# Side-chain changes in a nanobody designed against MbtB

The target was the phenyloxazoline synthase MbtB of Actinomycetes.

Target sequence: MDKSPNPTEQDLRETLAPLLGIDPAEIDPDANLVVLGLSSLEIMRLISRWRKSGVPAQFDALVAAPTLNGWIAHFAAVTGAPAVESGTGR

Starting nanobody sequence: EVQLVESGGGLVQPGGSLTLSCAASGFTFSIFPMAWYRQAPGKKRELVAGIYASGGTVYMDSVKGRFTISRDNAKNSVYLQMNSLRAEDTAVYYCAAINSDNPDNDYWGQGTLVTVSS

Co-folded model of the target and the binder:
């Protein structure tokens, strides 16, 4: 039985809050994380860590929808989507 | 002692090409994500391209199709091939090594100037 390696919303809040300098509870789940101050360097660092844990997050997708909700959707797509098996990504 | 030394910058006309190189030493290069950043006068430093240890790449939208990042782990080097250069590409370009485990230990080079001018 596979366990999901995907960060939960709470995992993301706890990870991002110190980088943004705000309380985890204060992150609006639809707020633009880049506008809130998340740097490209931090995003690349997070992706490297997530890839090690089995979540092949994509930088372009994360910056296209740079919100907690957008990132959660992306993690589900890259770890559970049949498109990875097809190799076409449609 | 960690060092990242950029080279290959210079003056080039619009539409021209340059290859930037970054030679690394003092750390286990093959396990670090590497990136090129640039900073134009009066602007914030911005990501241009990145390459993970596994070889996956990322590009900012304005350079996609024109720039190619690559790495050679045997030479501890990362490269940026820049084609179809435009005036807005004028900047100091910096090589960075990103520490996935400790953000206080990222490494940066001194930069190499690229000027795109007619």
């Amino acid at each position: 039985m596979d366990k999901s390696p995907n960060p939960t919303e709470q995992d993301l809040r706890e990870t991002l809050a110190p980088l943004l300098g705000i309380d985890p509870a204060e992150i609006d789940p639809d707020a633009n994380l880049v506008v809130l101050g998340l740097s490209s360097l931090e995003i690349m660092r997070l992706i490297s860590r997530w890839r090690k844990s089995g979540v092949p997050a994509q930088f372009d997708a994360l910056v296209a929808a740079p919100t907690l909700n957008g990132w959660i959707a992306h993690f589900a797509a890259v770890t559970g989507a049949p498109a990875v098996e097809s190799g076409t990504g449609r | 002692e960690v060092q990242l030394v950029e080279s290959g910058g210079g003056l080039v006309q619009p539409g021209g090409s340059l290859t930037l190189s970054c030679a690394a030493s003092g750390f286990t290069f093959s396990i670090f994500p590497m990136a090129w950043y640039r900073q134009a006068p009066g602007k914030k430093r911005e990501l241009v391209a990145g390459i993970y240890a596994s070889g996956g790449t990322v590009y900012m939208d304005s350079v996609k199709g024109r720039f190619t990042i690559s790495r050679d782990n045997a030479k501890n080097s990362v490269y940026l091939q820049m084609n179809s250069l435009r005036a807005e590409d004028t900047a100091v370009y910096y090589c960075a090594a990103i520490n996935s485990d400790n953000p206080d230990n990222d490494y940066w080079g001194q930069g190499t100037l690229v000027t795109v001018s007619s």

All structures and binding changes were computed, not measured, by a model that predicted and scored each variant's interface.

## P33L and D101T

The first mutant altered two nanobody loops. Pro33 in CDR1 had only grazed target Ser48, while Asp101 in CDR3 had formed a salt bridge with target Lys52. Together, P33L and D101T were predicted to be harmless but no help, and the starting design remained the current lead.

Leu33 packed against target Met44 and Ser48, whereas Thr101 gave up the salt bridge and merely brushed target Arg49. Nearby contacts also shifted, with binder Ser100 losing its hydrogen bond to target Ser48. The gains and losses may have cancelled.

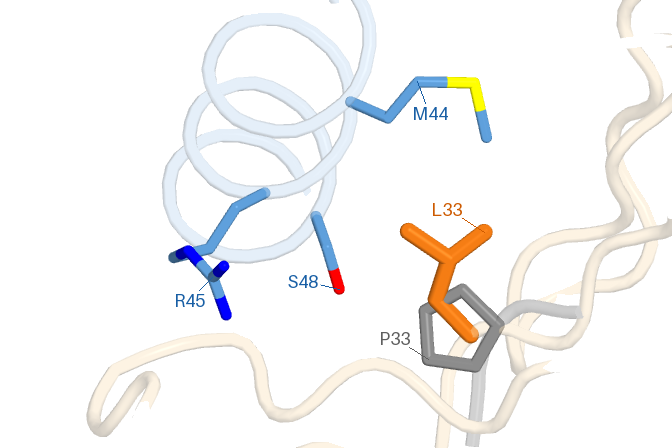
P33L beside target Met44, Arg45 and Ser48, with the old side chain in gray, the new one in orange and target residues in blue. In every panel, a dashed line is a polar contact in that particular model; some don't hold up in repeat predictions, and the text doesn't count them.

## G56Y

This change put a tyrosine in place of Gly56, a CDR2 residue that had made no lasting contact with the target. It was expected to enhance affinity greatly, and the mutant became the current lead.

Tyr56 lay against target Arg51 and hydrogen-bonded to the backbone of target Phe59. A tyrosine can rest its flat ring on an arginine while its hydroxyl reaches a more distant partner, and this double role probably explained the gain. Elsewhere, binder Ala35 and Tyr52 gained contacts with target Met44, although binder Tyr52 and Trp108 drew away from target Arg51 and Leu41, respectively.

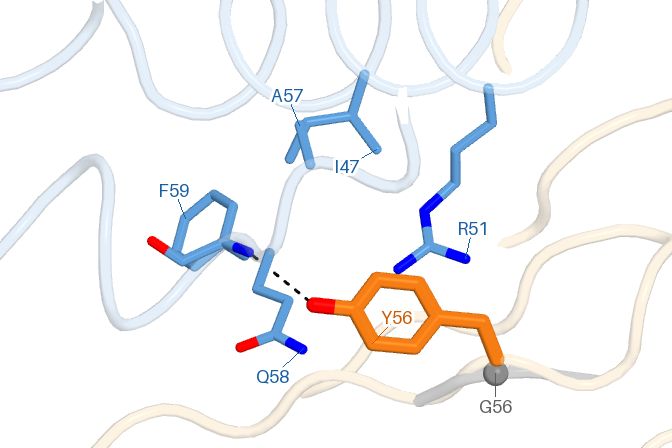
G56Y with target Ile47, Arg51, Gln58 and Phe59.

## N99Y

Asn99 in CDR3, which had made a backbone hydrogen bond to target Arg45, was replaced with tyrosine. The calculation strongly disfavored this mutant, and it was set aside.

The nanobody could no longer be placed reliably on the target, so no contacts were available to explain the result. Possibly the large ring disturbed the shape of CDR3.

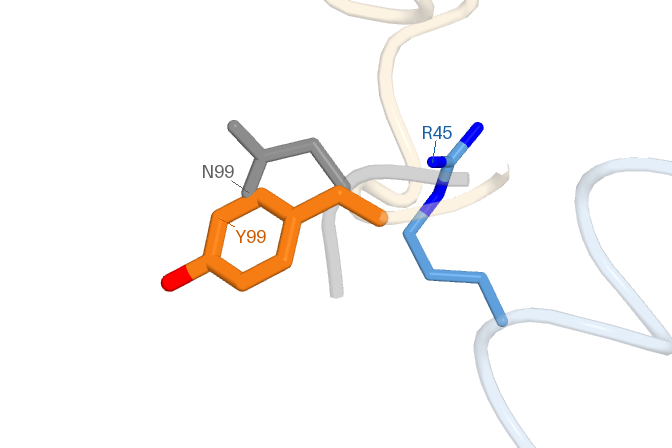
N99Y near target Arg45, superimposed on the pose of the earlier design.

## I98L and S100Y

Two CDR3 residues changed together. Ile98, which had rested against target Leu41, Met44 and Arg45, became leucine. Ser100, with a hydrogen bond to target Ser48 and a backbone hydrogen bond to target Arg49, became tyrosine. By the score, the mutant was far inferior to the current lead.

Leu98 still reached target Leu41 and Met44 but not Arg45. Tyr100 leaned on target Ser48 and Lys52 and made neither of the serine's hydrogen bonds. The altered branching at position 98, the lost polar contacts at 100, or both could have been responsible.

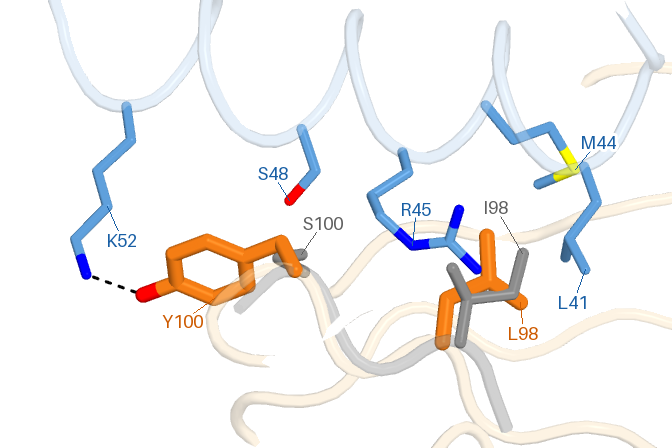
I98L and S100Y with target Leu41, Met44, Arg45, Ser48 and Lys52.

## S100W

Here binder Ser100, the hydrogen-bonding partner of target Ser48 and Arg49, was changed on its own to tryptophan. The change was computed to be unfavorable and was not kept.

Trp100 packed against target Arg49 and Lys52 without either hydrogen bond. In CDR2, Tyr56 picked up target Gln58 and Val58 lost target Met44. The result suggested that aromatic bulk was a poor substitute for polar bonds on this positively charged stretch of helix.

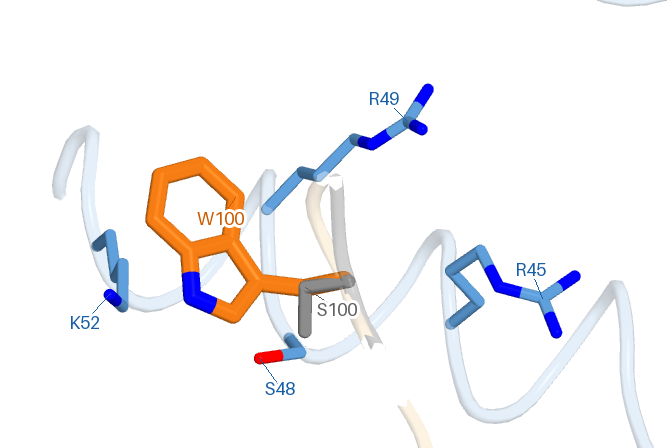
S100W with target Arg45, Ser48, Arg49 and Lys52.

## Y59A and D106N

Binder Tyr59 in CDR2, which had lightly touched target Asp60, was cut back to alanine. Asp106 in CDR3, the salt-bridge partner of target Arg45, became asparagine. The pair was predicted to be very harmful, leaving the current lead in place.

No dependable binding arrangement emerged. Removing the charge that faced target Arg45 was a plausible cause, but the tyrosine might also have supported the nanobody's own structure, and neither change was tested alone.

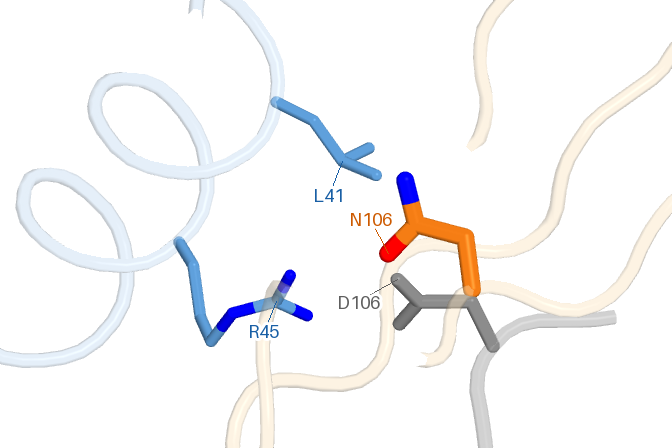
D106N near target Leu41 and Arg45, superimposed on the pose of the earlier design.

## Y56S

Serine replaced binder Tyr56, which had spanned target Arg51 and the backbone of target Phe59. This change was expected to reduce affinity sharply, so the tyrosine stayed.

Ser56 hydrogen-bonded to target Arg51 but made no bond to target Phe59, and binder Ala35 lost touch with target Met44. A hydroxyl alone was apparently insufficient without the ring that supplied packing surface and reach.

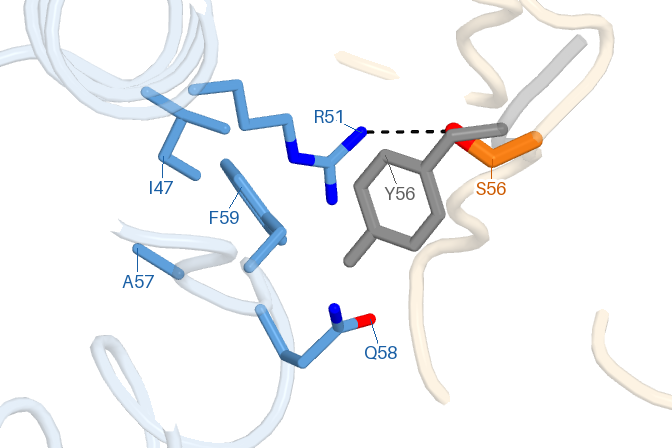
Y56S with target Ile47, Arg51, Gln58 and Phe59.

## S54D and S100D

Two binder serines became aspartates. Ser54 in CDR2 had lacked a consistent partner on the target, while Ser100 had bonded to target Ser48 and Arg49. The calculation favored the mutant, which became the current lead and carried both changes forward alongside G56Y.

Asp54 formed a salt bridge with target Arg51. Asp100 kept the hydrogen bond to target Ser48, packed against that residue and target Arg49, and added a salt bridge with target Lys52. Short acidic side chains seemed to complement the basic face of the helix, although the benefit could not be assigned to either one.

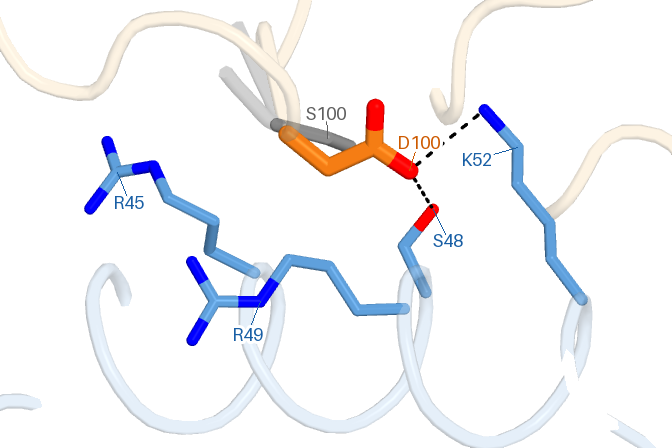
S100D with target Arg45, Ser48, Arg49 and Lys52.

## A53D and V58I

In CDR2, Ala53 became aspartate and Val58 became isoleucine. The alanine had made no stable target contact, and the valine had packed only against target Phe59 in the current lead. This mutant was superior by the score and took over as the current lead.

Ile58, larger by one carbon, reached both Met44 and Phe59 of the target. Asp53 just skimmed target Ser48 and Lys52, and binder Ile31 gained a backbone hydrogen bond to that lysine. Fuller hydrophobic packing, extra negative charge near the basic helix, or both may have contributed.

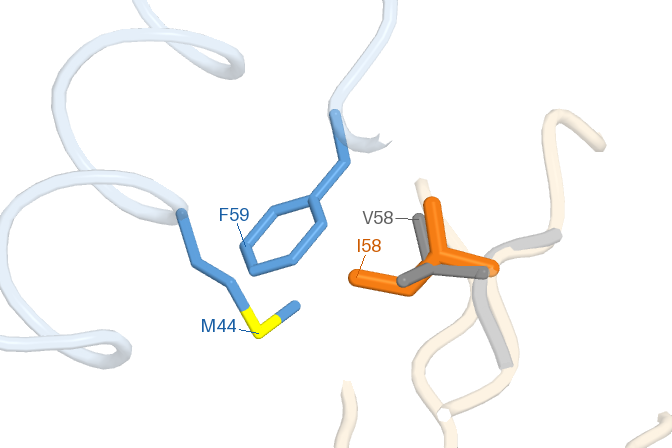
V58I with target Met44 and Phe59.

## D54Y and Y56L

Binder Asp54, which had paired with target Arg51, became tyrosine. Binder Tyr56, which had packed against target Arg51 and Gln58 and bonded to the backbone of target Phe59, became leucine. The combination was computed to be highly unfavorable and was dropped.

Tyr54 rested on target Arg51 but could not form a salt bridge, and Leu56 found no steady partner. The bond from binder Ile31 to target Lys52 also disappeared. A ring at position 54 evidently did not make up for these losses.

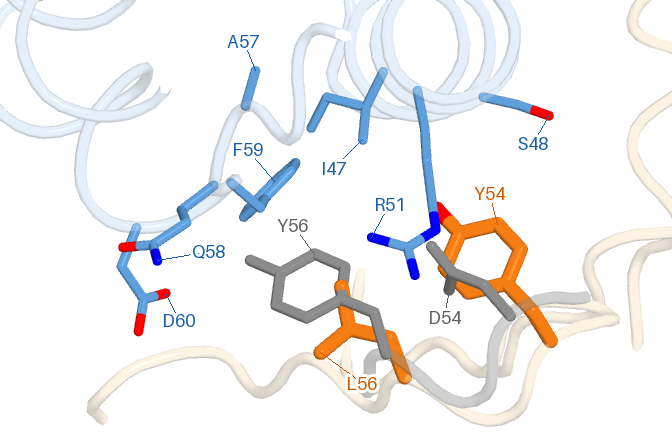
D54Y and Y56L with target Ser48, Arg51, Gln58 and Phe59.

## Y56E

Glutamate took the place of binder Tyr56, whose partners had been target Arg51, Gln58 and Phe59. A large reduction in affinity was expected, and the current lead was retained.

Glu56 lay against target Arg51 without forming a salt bridge, and the other two contacts vanished. Binder Tyr52 also lost its hydrogen bond to the backbone of target Met44. Even beside an arginine, shape and reach appeared to matter more here than negative charge.

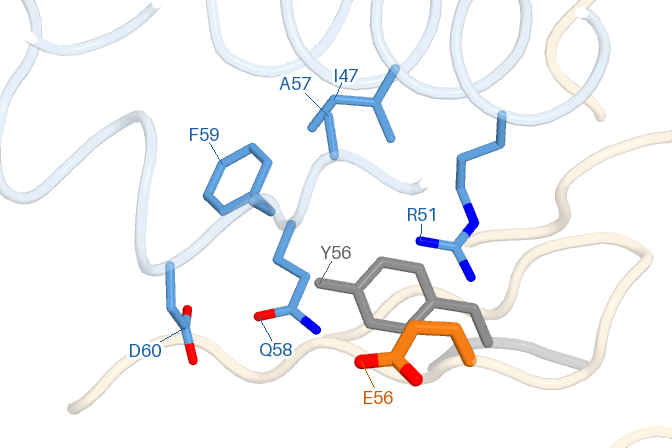
Y56E with target Arg51, Gln58, Phe59 and Asp60.

## I31D and Y56L

Ile31 in CDR1, whose backbone had bonded to target Lys52, became aspartate. At the same time leucine replaced binder Tyr56, the partner of target Arg51, Gln58 and Phe59. The mutant was heavily disfavored by the calculation and went no further.

Asp31 made only glancing contact with target Lys52, and Leu56 touched target Arg51 alone. Leucine has no hydroxyl to offer the target backbone. Given the other replacements of Tyr56, that change was the likelier cause, though a cost from I31D could not be excluded.

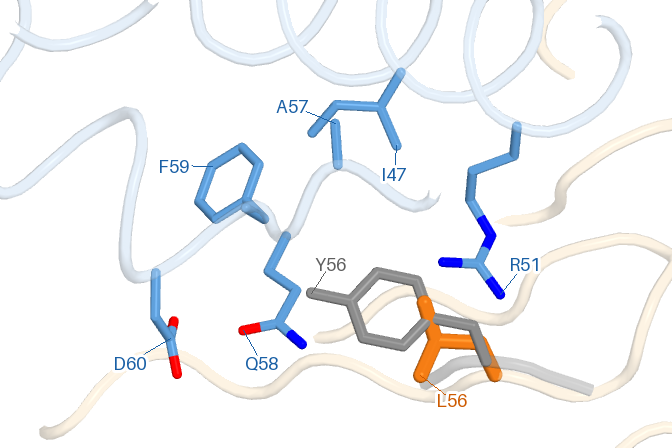
Y56L with target Arg51, Gln58, Phe59 and Asp60.

## Y56S and D100S

Serines replaced both binder Tyr56, which had engaged target Arg51, Gln58 and Phe59, and binder Asp100, which had engaged target Ser48, Arg49 and Lys52. Relative to the current lead, the changes were predicted to be severely harmful.

Ser56 hydrogen-bonded to target Arg51 and Ser100 to target Ser48, but the packing at both positions was gone, as was the salt bridge from position 100. Binder Ile31 also lost its bond to target Lys52. Y56S alone had been very costly in an earlier design, so it may have accounted for much of the decline.

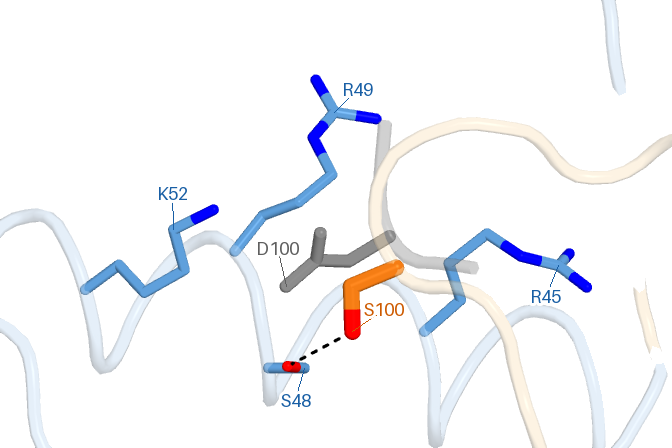
D100S with target Arg45, Ser48, Arg49 and Lys52.

## G50Y

Gly50 in CDR2, which had scarcely reached target Met44, became tyrosine. The change was computed to be about neutral, and the current lead stayed as it was.

Tyr50 packed against target Met44, and binder Asp53 settled against target Lys52. In exchange, binder Ala35 lost target Met44, and framework Tyr37 lost its hydrogen bonds to target Ser40 and the backbone of target Leu41. The new packing seemed roughly to repay what it displaced.

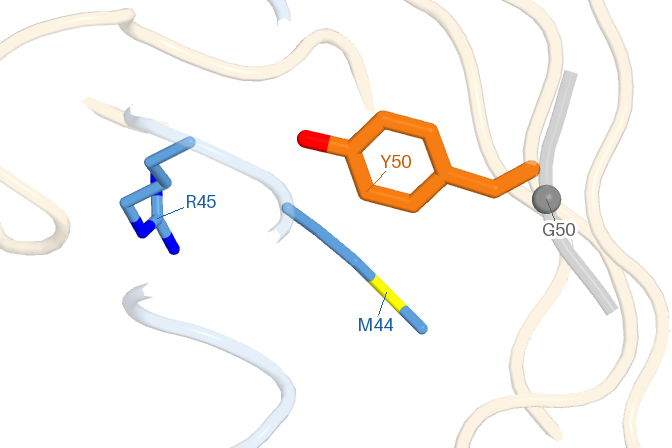
G50Y with target Met44 and Arg45.

## D54E and N99Q

Each of these changes lengthened a binder side chain by one methylene group. Asp54 had formed a salt bridge with target Arg51, and Asn99 a backbone hydrogen bond to target Arg45. The mutant was inferior by the score and was not carried forward.

Glu54 and Gln99 preserved both interactions, and the only contact lost was that between binder Ile31 and target Lys52. The contacts therefore explained little, though longer, more flexible side chains may have been harder to hold in place.

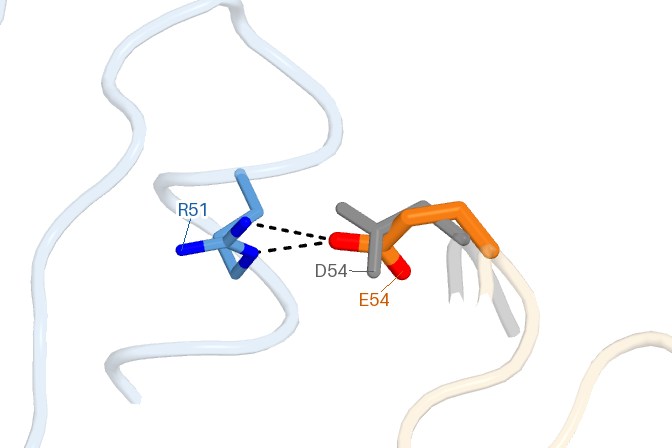
D54E with target Arg51.

## G50N

Asparagine replaced binder Gly50, which had sat at the edge of target Met44. This change was expected to reduce affinity, and the glycine was kept.

Asn50 made no persistent target contact. As with G50Y, binder Ala35 lost target Met44 and binder Tyr37 lost its hydrogen bonds, although here it packed against target Leu41 instead. Both side chains apparently disturbed the same neighbors, but only tyrosine compensated by packing against the methionine.

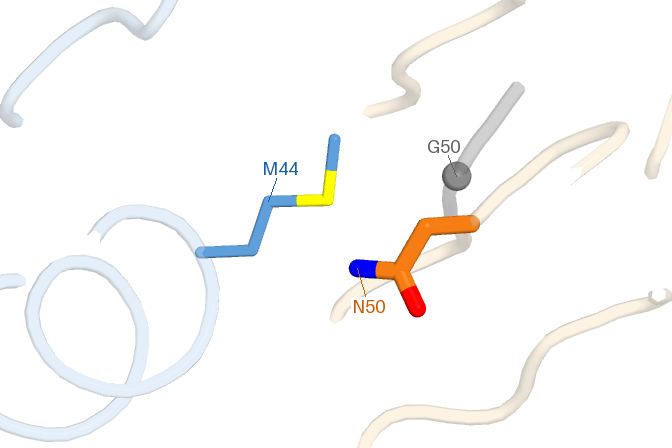
G50N with target Met44.

## A53D, S54D, G56Y, V58I and S100D together

The best design overall carried these five changes. It was far superior to the start by the score, and its interface was predicted with confidence.

Final sequence: EVQLVESGGGLVQPGGSLTLSCAASGFTFSIFPMAWYRQAPGKKRELVAGIYDDGYTIYMDSVKGRFTISRDNAKNSVYLQMNSLRAEDTAVYYCAAINDDNPDNDYWGQGTLVTVSS

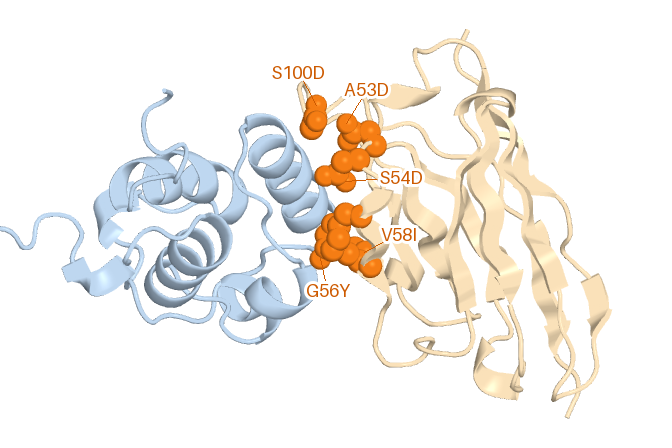
The whole final complex, with the target in pale blue, the binder in pale orange and side chains that differ from the start as orange spheres.

The predictions favored a binder that covered the target's hydrophobic Leu41, Met44, Ile47 and Phe59 with nonpolar or aromatic side chains. Binder Ala35, Leu47, Tyr52, Ile58, Met60, Ile98 and Trp108 filled this role, with Tyr37 adding hydrogen bonds alongside. The clearest single preference was for tyrosine at binder position 56, where it could lie against target Arg51 and bond to the backbone of target Phe59.

Along the basic helix, the predictions favored short acidic side chains: binder Asp54 opposite target Arg51, binder Asp100 opposite target Lys52 and binder Asp106 opposite target Arg45, although each was tested only in paired changes. Binder Lys64 supplied the reverse pairing with target Asp60.

The calculations argued against replacing binder Tyr56, placing large rings at binder positions 99 or 100, or putting asparagine at binder position 50, where glycine sufficed. Even the conservative pair D54E and N99Q was disfavored, suggesting that this target called for side chains matched in length as well as in chemistry.